# Side-chain swaps in a nanobody against a possible Eubacteriales adhesin/hemolysin

The starting design is a 114-residue nanobody (VHH) that sits against its target using all three binding loops, CDR1 to CDR3, and part of its framework. The target is a possible adhesin/hemolysin from Eubacteriales, perhaps a single domain of it.

Starting design: QVQLQESGGGLVQAGGSLRLSCAASGSISSTNVVGWYRQAPGKQREFVAISLPRGPLYAGSVKGRFTISRDNAKNTVYLQMNSLEPEDTAVYYCNVRRGYVQYWGQGTQVTVSA

Target: MFESALGYNKSNADVLMKQIYDKLSKSGAIVGKLDQYGQRYTVDMLIEGVNGKVATVRTGWILKTGSNIPELTTIYVK

Predicted starting complex, target first:
Amino acid sequence: MFESALGYNKSNADVLMKQIYDKLSKSGAIVGKLDQYGQRYTVDMLIEGVNGKVATVRTGWILKTGSNIPELTTIYVK
Amino acid sequence: QVQLQESGGGLVQAGGSLRLSCAASGSISSTNVVGWYRQAPGKQREFVAISLPRGPLYAGSVKGRFTISRDNAKNTVYLQMNSLEPEDTAVYYCNVRRGYVQYWGQGTQVTVSA
Repeated sequence: MFESALGYNKSNADVLMKQIYDKLSKSGAIVGKLDQYGQRYTVDMLIEGVNGKVATVRTGWILKTGSNIPELTTIYVK
Repeated sequence: QVQLQESGGGLVQAGGSLRLSCAASGSISSTNVVGWYRQAPGKQREFVAISLPRGPLYAGSVKGRFTISRDNAKNTVYLQMNSLEPEDTAVYYCNVRRGYVQYWGQGTQVTVSA
């Protein structure tokens, strides 16, 4: 999915992750569930592939209780 | 141990602005996560803005209109609310996360009339 759409695989996943983190604060969040485990939310962002293509990627996140660093829970090309 | 008191709410016409303040009884360090949440009647409390180390996170419905900030010298967190819409009507709560402990204010009512 990511490889065919954008050219990302295990060998270059760090490039994808850097782009995601850099873009995280640039889009508004779809507010998700808040419970004892933390605050969940979704951010859609445009991601540039290493193959020159661009796609909208939906990223899911949790800010765990006790943490100040969001953790990625899901990721897929829309 | 940290007490939070919101102020600055009120009645405002659509298109107007309000600035909410949240005074803390103790020091808020730069590593504490601070945020604003709101709850409209019949709905669950939801975040509006959360100040994270890498930058603020805004709900999509308020991004571009609302700005979270803080004044460490005054131990105060702010929410600047511009271009208000009737859908922004809610009780707004200040939140400070210090480790596993969350502190909440009592809330301040914001009512936006058409």

Numbering runs sequentially along each chain and follows no antibody scheme. All structures, and all verdicts on whether a swap strengthens, weakens or preserves binding, are computed rather than measured.

In CDR2, binder Leu52 rests on target Leu63 and Pro70, and binder Leu57 on target Ala29 and Tyr41. Binder Tyr58 and Gly60 form backbone hydrogen bonds with the backbone of target Ala29. From the framework, Phe47 covers target Ala29, Val31, Gln39 and Tyr41, while Lys63 lies along target Ser25 to Gly28. CDR1 meets target Asn68, and CDR3 reaches target Leu63, Thr65 and Gly66.

Each variant makes one swap in the binder of the best design so far and is compared with that design.

1. Does p.Leu52Tyr make the binder less sticky toward the target? Yes, it is predicted to be far less sticky. Leucine lies against the nonpolar side chains of target Leu63 and Pro70, whereas the tyrosine variant has no reliable placement. A larger ring with a polar tip probably fits this patch poorly, and Leu52 stays.

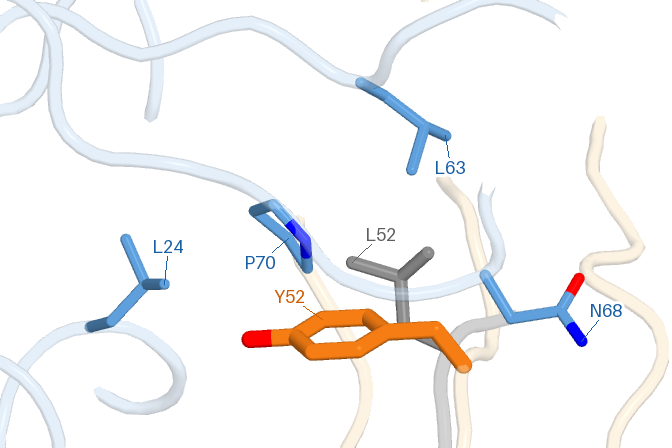
The p.Leu52Tyr swap, with the old side chain gray, the new one orange, and target Leu24, Leu63, Asn68 and Pro70 blue. Here and below, any dashes link polar atoms that lie close in one sampled model; the text counts only contacts that most of the models share.

2. Is p.Leu57Glu a gain, a loss or a wash? It is a large predicted loss. Binder Leu57 nestles against target Ala29 and Tyr41, and with glutamate no convincing complex emerges. The likely cost is drawing a charge out of water onto a largely nonpolar surface.

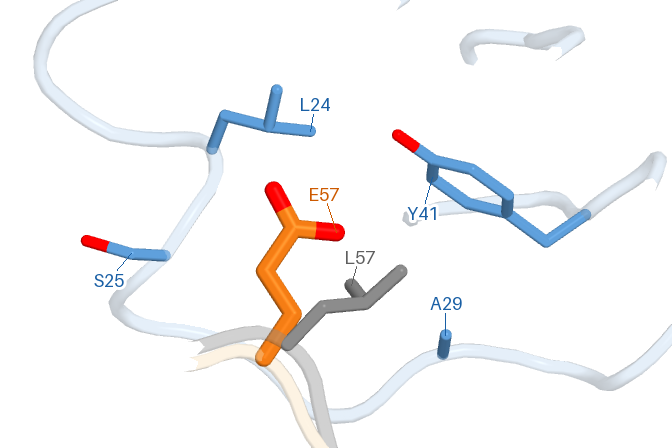
The p.Leu57Glu variant laid onto the earlier pose, with target Leu24, Ser25, Ala29 and Tyr41.

3. True or false: p.Pro56Leu makes a weaker binder? False, its computed binding barely shifts. This CDR2 proline only grazes target Ser25, and leucine makes no lasting contact, so the added nonpolar surface seems to go unused. The swap is not kept.

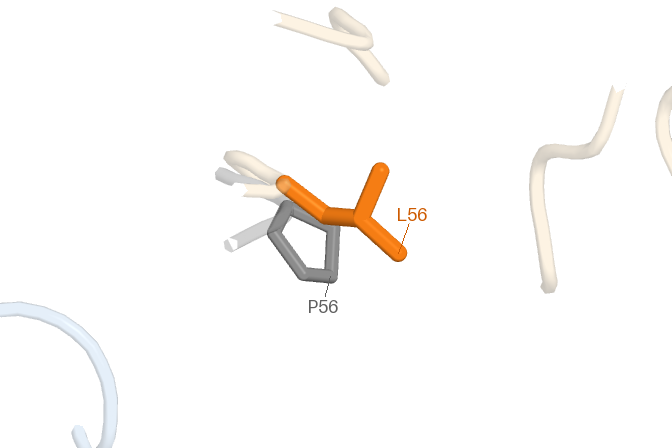
The p.Pro56Leu swap, with no target residue close enough to draw.

4. Should p.Arg54Pro get priority when choosing binders to make? No, predicted binding falls sharply. Arg54 in CDR2 leans on target Tyr21, and the proline variant cannot be placed with confidence. Proline restricts the backbone and removes its amide hydrogen, so loop shape may matter more here than the lost contact.

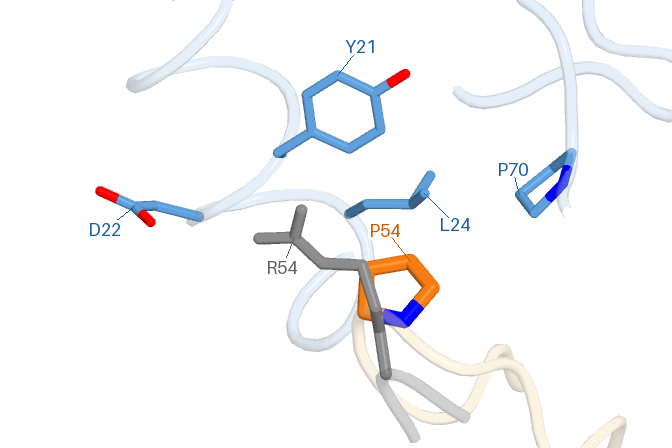
The p.Arg54Pro swap beside target Tyr21, Asp22, Leu24 and Pro70.

5. What happens to binding in the p.Pro56Trp variant? It is predicted to drop steeply. Proline's light touch on target Ser25 gives way to an uncertain docking. Since leucine is tolerated in the same design, tryptophan's bulk may contribute, but the contacts do not establish a cause.

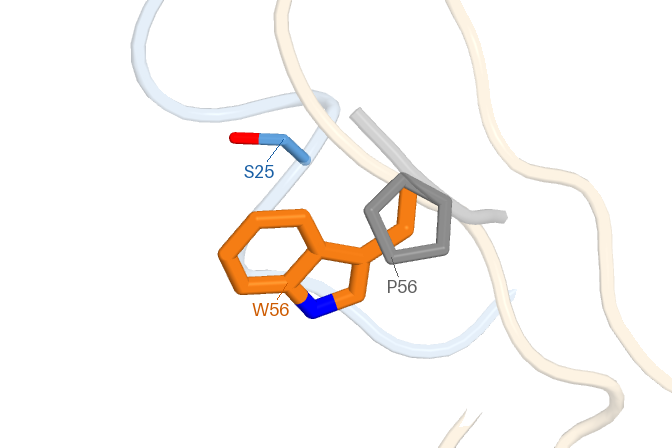
The p.Pro56Trp swap beside target Ser25.

6. With p.Arg97Ala, does the binder become less sticky? Yes, much less in the prediction. Arg97 in CDR3 lies against target Leu63, and the alanine variant finds no dependable position. Arginine's long side chain offers packing surface as well as charge, and a methyl group probably cannot replace it.

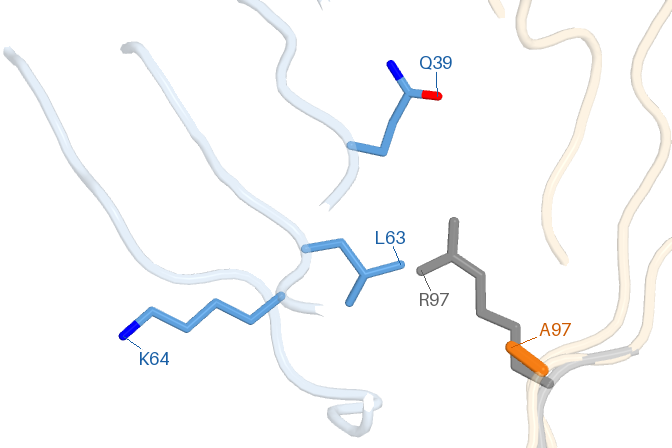
The p.Arg97Ala variant laid onto the earlier pose, with target Gln39, Leu63 and Lys64.

7. Gain, loss or wash for p.Ala59Tyr? A heavy loss is predicted. Ala59 in CDR2 brushes target Gly28, Ala29 and Val31, while the tyrosine variant has no clear bound arrangement. Both neighbouring binder residues hydrogen-bond to target Ala29, so a large ring may prevent the backbones from approaching closely.

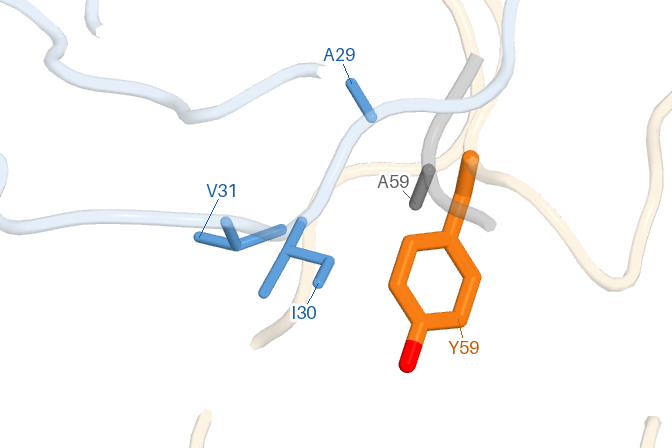
The p.Ala59Tyr swap beside target Ala29, Ile30 and Val31.

8. Is it true that p.Val33Tyr weakens the binder? It is, and the modelled weakening is large. Val33 in CDR1 sits against target Asn68, and tyrosine leaves the complex poorly defined. A site that suits compact valine may lack room for an aromatic ring.

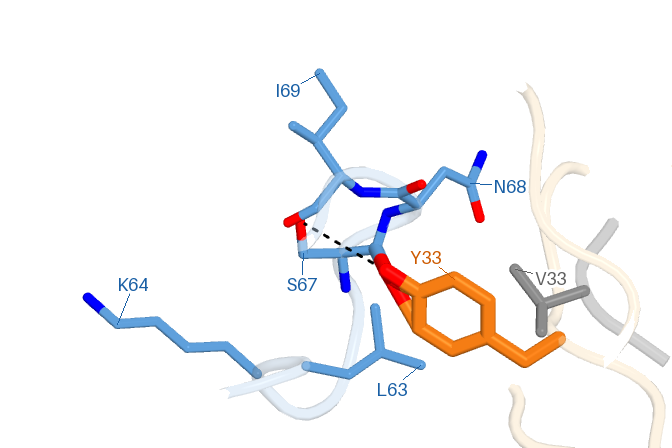
The p.Val33Tyr swap among target Leu63, Lys64, Ser67, Asn68 and Ile69.

9. Does p.Gly99Leu deserve priority? No, its expected binding is far lower. Gly99 in CDR3 only skims target Gly66, yet the leucine variant loses any trustworthy placement. So faint a contact explains little, though the loop may need glycine's small size or backbone freedom.

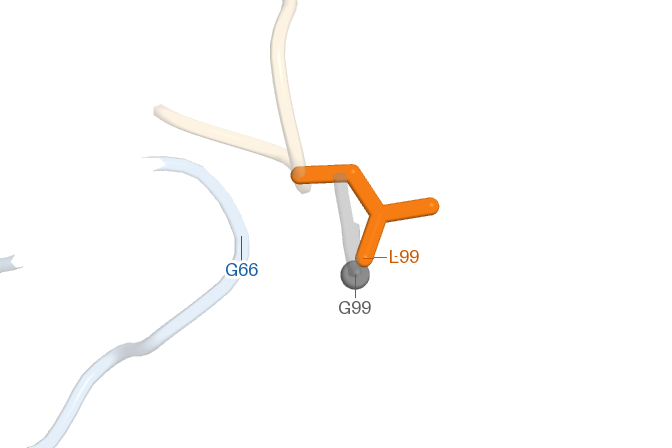
The p.Gly99Leu swap beside target Gly66.

10. How does binding respond to p.Leu52His? It is predicted to fall a long way. Leucine's fit against target Leu63 and Pro70 is again replaced by an unsettled complex. Histidine is smaller than tyrosine but also flat and partly polar, which suggests that shape and nonpolar character matter as well as size.

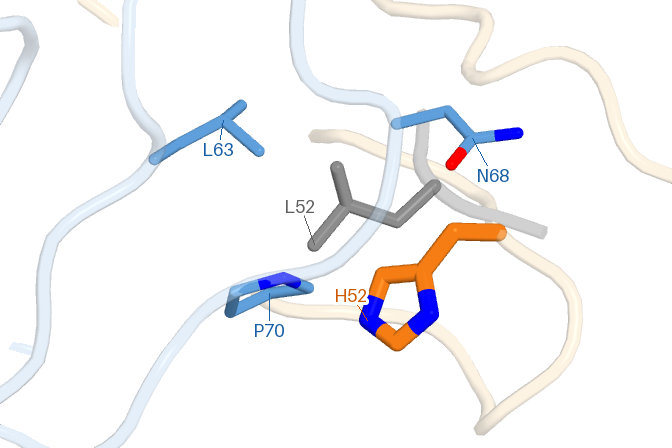
The p.Leu52His swap beside target Leu63, Asn68 and Pro70.

11. Is the p.Arg97Phe variant less sticky? Yes, by a wide computed margin. Phenylalanine might seem a natural replacement for arginine against target Leu63, but no credible docking results. With alanine also failing, the position may depend on arginine's reach, flexibility or charge.

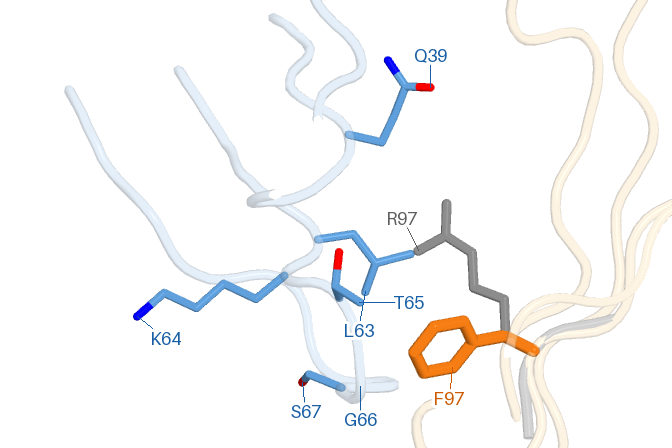
The p.Arg97Phe variant laid onto the earlier pose, with target Gln39 and Leu63 through Ser67.

12. Does p.Leu57Tyr bring a gain, a loss or a wash? It brings a large predicted loss. Leucine fits against target Ala29 and Tyr41, whereas the tyrosine variant cannot be firmly positioned. Together with the glutamate result, this points to a site suited to a medium-sized nonpolar side chain. The starting design remains the best design so far.

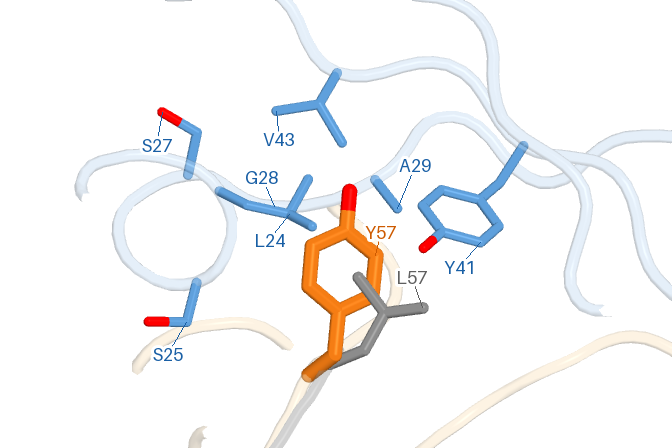
The p.Leu57Tyr variant laid onto the earlier pose, with target residues including Leu24, Ala29, Tyr41 and Val43.

13. True or false: p.Pro53Ser weakens binding? False, predicted binding strengthens. Pro53 in CDR2 simply rests on target Asn68. Serine keeps that contact, hydrogen-bonds to the Asn68 backbone through both its own backbone and its side chain, and touches target Ile69. It supplies an amide hydrogen and a hydroxyl that proline lacks, which plausibly explains the gain. Elsewhere, binder Ile50 now meets target Tyr41, and binder Leu57 meets target Leu24. In exchange, binder Phe47 leaves target Gln39, and binder Gly60 and Lys63 lose their hydrogen bonds to target Ala29 and Ser25, respectively. Ser53 is carried forward.

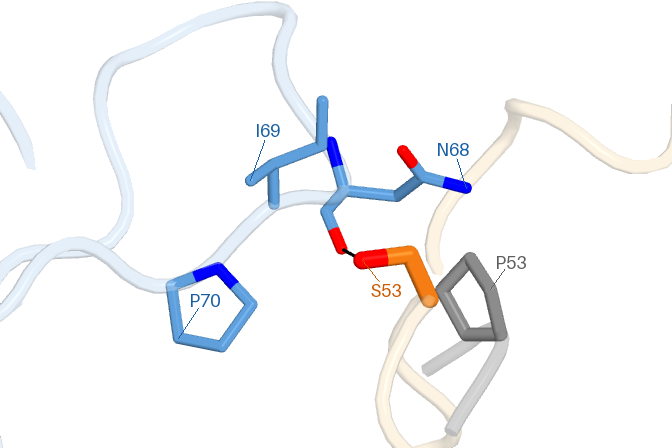
The p.Pro53Ser swap beside target Asn68, Ile69 and Pro70.

14. Should p.Pro56Gln be prioritized in the Ser53 design? No, computed binding falls greatly. Proline makes only glancing contact with target Ser25, and the glutamine variant has no well-defined position. The contacts do not explain this, although proline's rigidity may help the loop in this sequence.

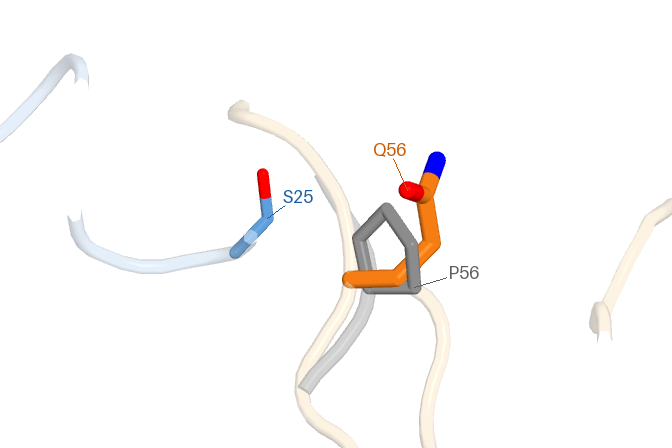
The p.Pro56Gln swap beside target Ser25.

15. What does p.Leu52Glu do to binding? It is expected to lower it severely. With a carboxylate replacing the leucine that covers target Leu63 and Pro70, no reliable complex is found. Tyrosine, histidine and glutamate all bring polar groups, supporting the inference that this patch prefers plain hydrocarbon.

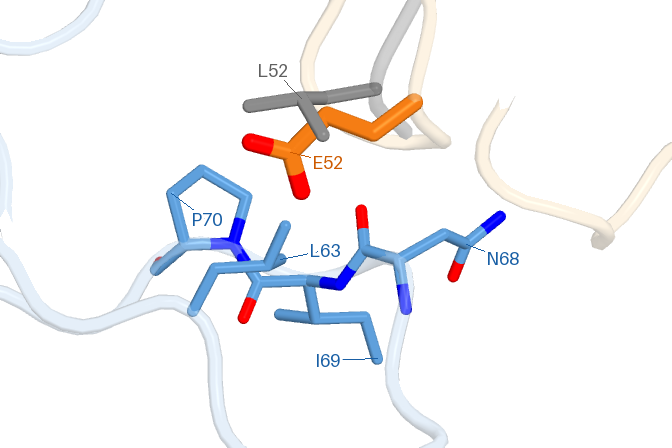
The p.Leu52Glu variant laid onto the earlier pose, with target Leu63, Asn68, Ile69 and Pro70.

16. Does p.Tyr58Arg leave the binder less sticky? No, it is predicted to be stickier. Tyr58 in CDR2 holds target Ala29 backbone to backbone. Arginine preserves that bond and adds a hydrogen bond to the backbone of target Ser25, near the end of a helix. Its long side chain, tipped with hydrogen-bond donors, suits an exposed carbonyl and probably accounts for the gain. Arg58 joins Ser53 in the best design so far.

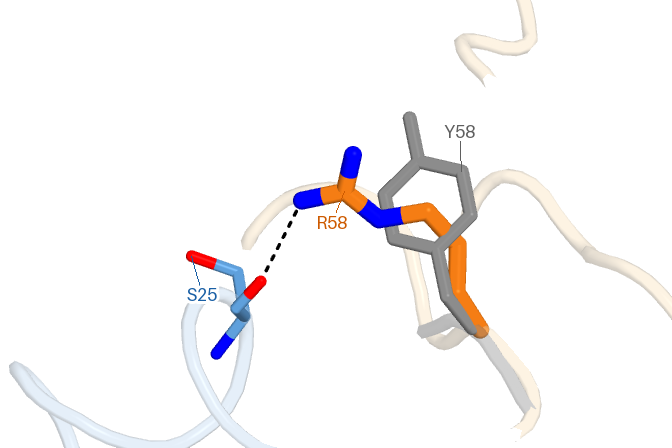
The p.Tyr58Arg swap beside target Ser25.

17. Is p.Tyr100Glu a gain, a loss or a wash? The prediction is a wash. At this CDR3 position, tyrosine and glutamate both lie against target Thr65, suggesting a contact that needs no ring and is exposed enough to tolerate charge. Tyr100 stays.

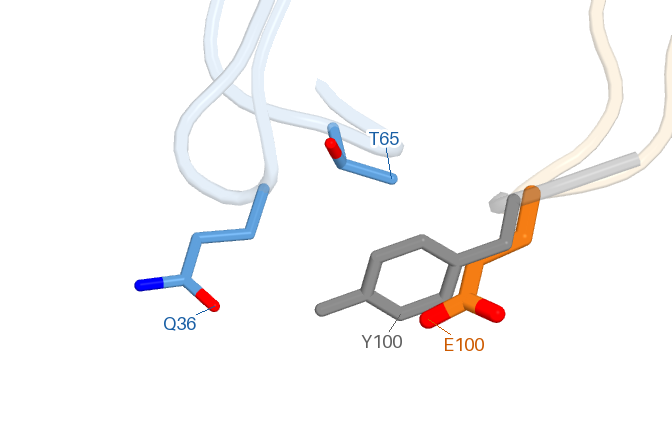
The p.Tyr100Glu swap beside target Gln36 and Thr65.

18. True or false: p.Pro56Gln weakens the design carrying Ser53 and Arg58? False, modelled binding becomes stronger. Where proline only grazes target Ser25, glutamine hydrogen-bonds to it through its own backbone. Binder Leu57 and Lys63 pick up contacts with target Ala29 and Gly28, respectively. Meanwhile, binder Ser53 gives up its side-chain bond to target Asn68 and its contact with target Ile69, and binder Arg54 leaves target Tyr21. Only Arg58 distinguishes this sequence from variant 14, so the swap's effect depends on that neighbour. Perhaps arginine's hold on target Ser25 steadies the loop enough to make proline dispensable. Gln56 is kept.

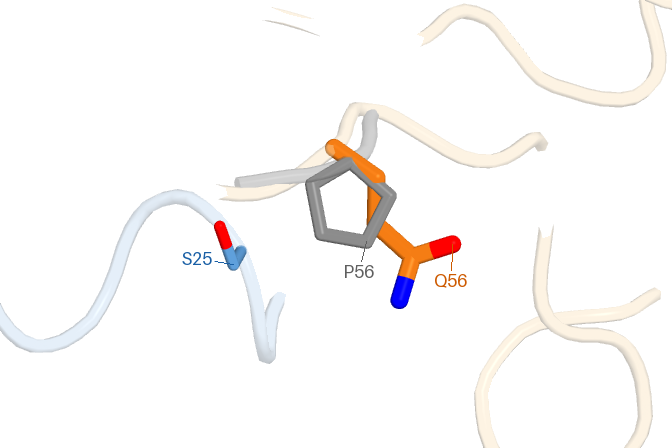
The p.Pro56Gln swap, drawn with target Ser25.

19. Is p.Arg58His one to prioritize? No, predicted binding drops sharply. Histidine retains the backbone bond with target Ala29 but loses the bond to target Ser25, probably because it lacks arginine's reach. Binder Ser53 regains its side-chain bond to target Asn68, while binder Tyr100 loses a contact with target Gln36. Like variant 14, this suggests that Gln56 relies on Arg58, which stays.

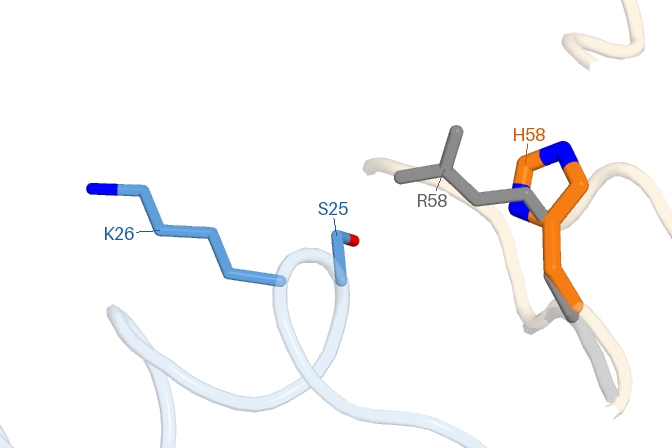
The p.Arg58His swap beside target Ser25 and Lys26.

The best design overall is variant 18, combining p.Pro53Ser, p.Pro56Gln and p.Tyr58Arg. It is predicted to bind far better than the starting design, with moderate confidence in its modelled interface.

Final design: QVQLQESGGGLVQAGGSLRLSCAASGSISSTNVVGWYRQAPGKQREFVAISLSRGQLRAGSVKGRFTISRDNAKNTVYLQMNSLEPEDTAVYYCNVRRGYVQYWGQGTQVTVSA

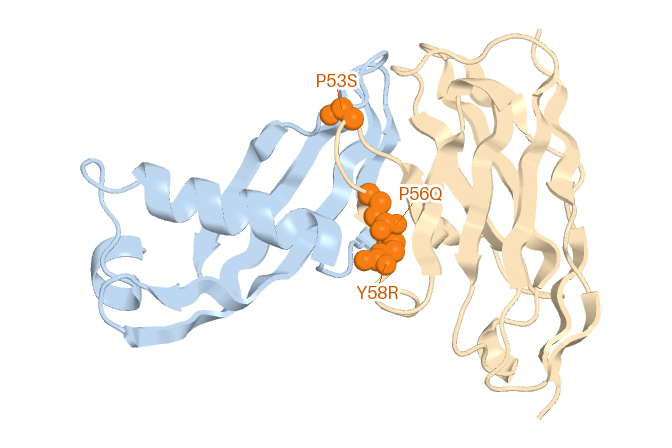
The whole final complex, with the target pale blue, the binder pale orange and the side chains that differ from the start as orange spheres.

Against this target, the predictions favor a CDR2 that combines nonpolar packing with hydrogen bonds to the target's backbone. They favor leucine at binder position 52, against target Leu63 and Pro70, and at position 57, against target Leu24, Ala29 and Tyr41. Binder Phe47 and Ile50 also cover target Tyr41, though no swap tests them. For hydrogen bonding, they favor binder Ser53 at target Asn68, binder Arg58 at target Ser25 and Ala29, and binder Gln56 at target Ser25, provided Arg58 is present.

The predictions disfavor polar rings or acidic side chains at binder positions 52 and 57, added bulk at Val33, Ala59 and Gly99, proline at 54, tryptophan at 56 and histidine at 58. They also prefer arginine at 97 to alanine or phenylalanine, while position 100 appears more forgiving.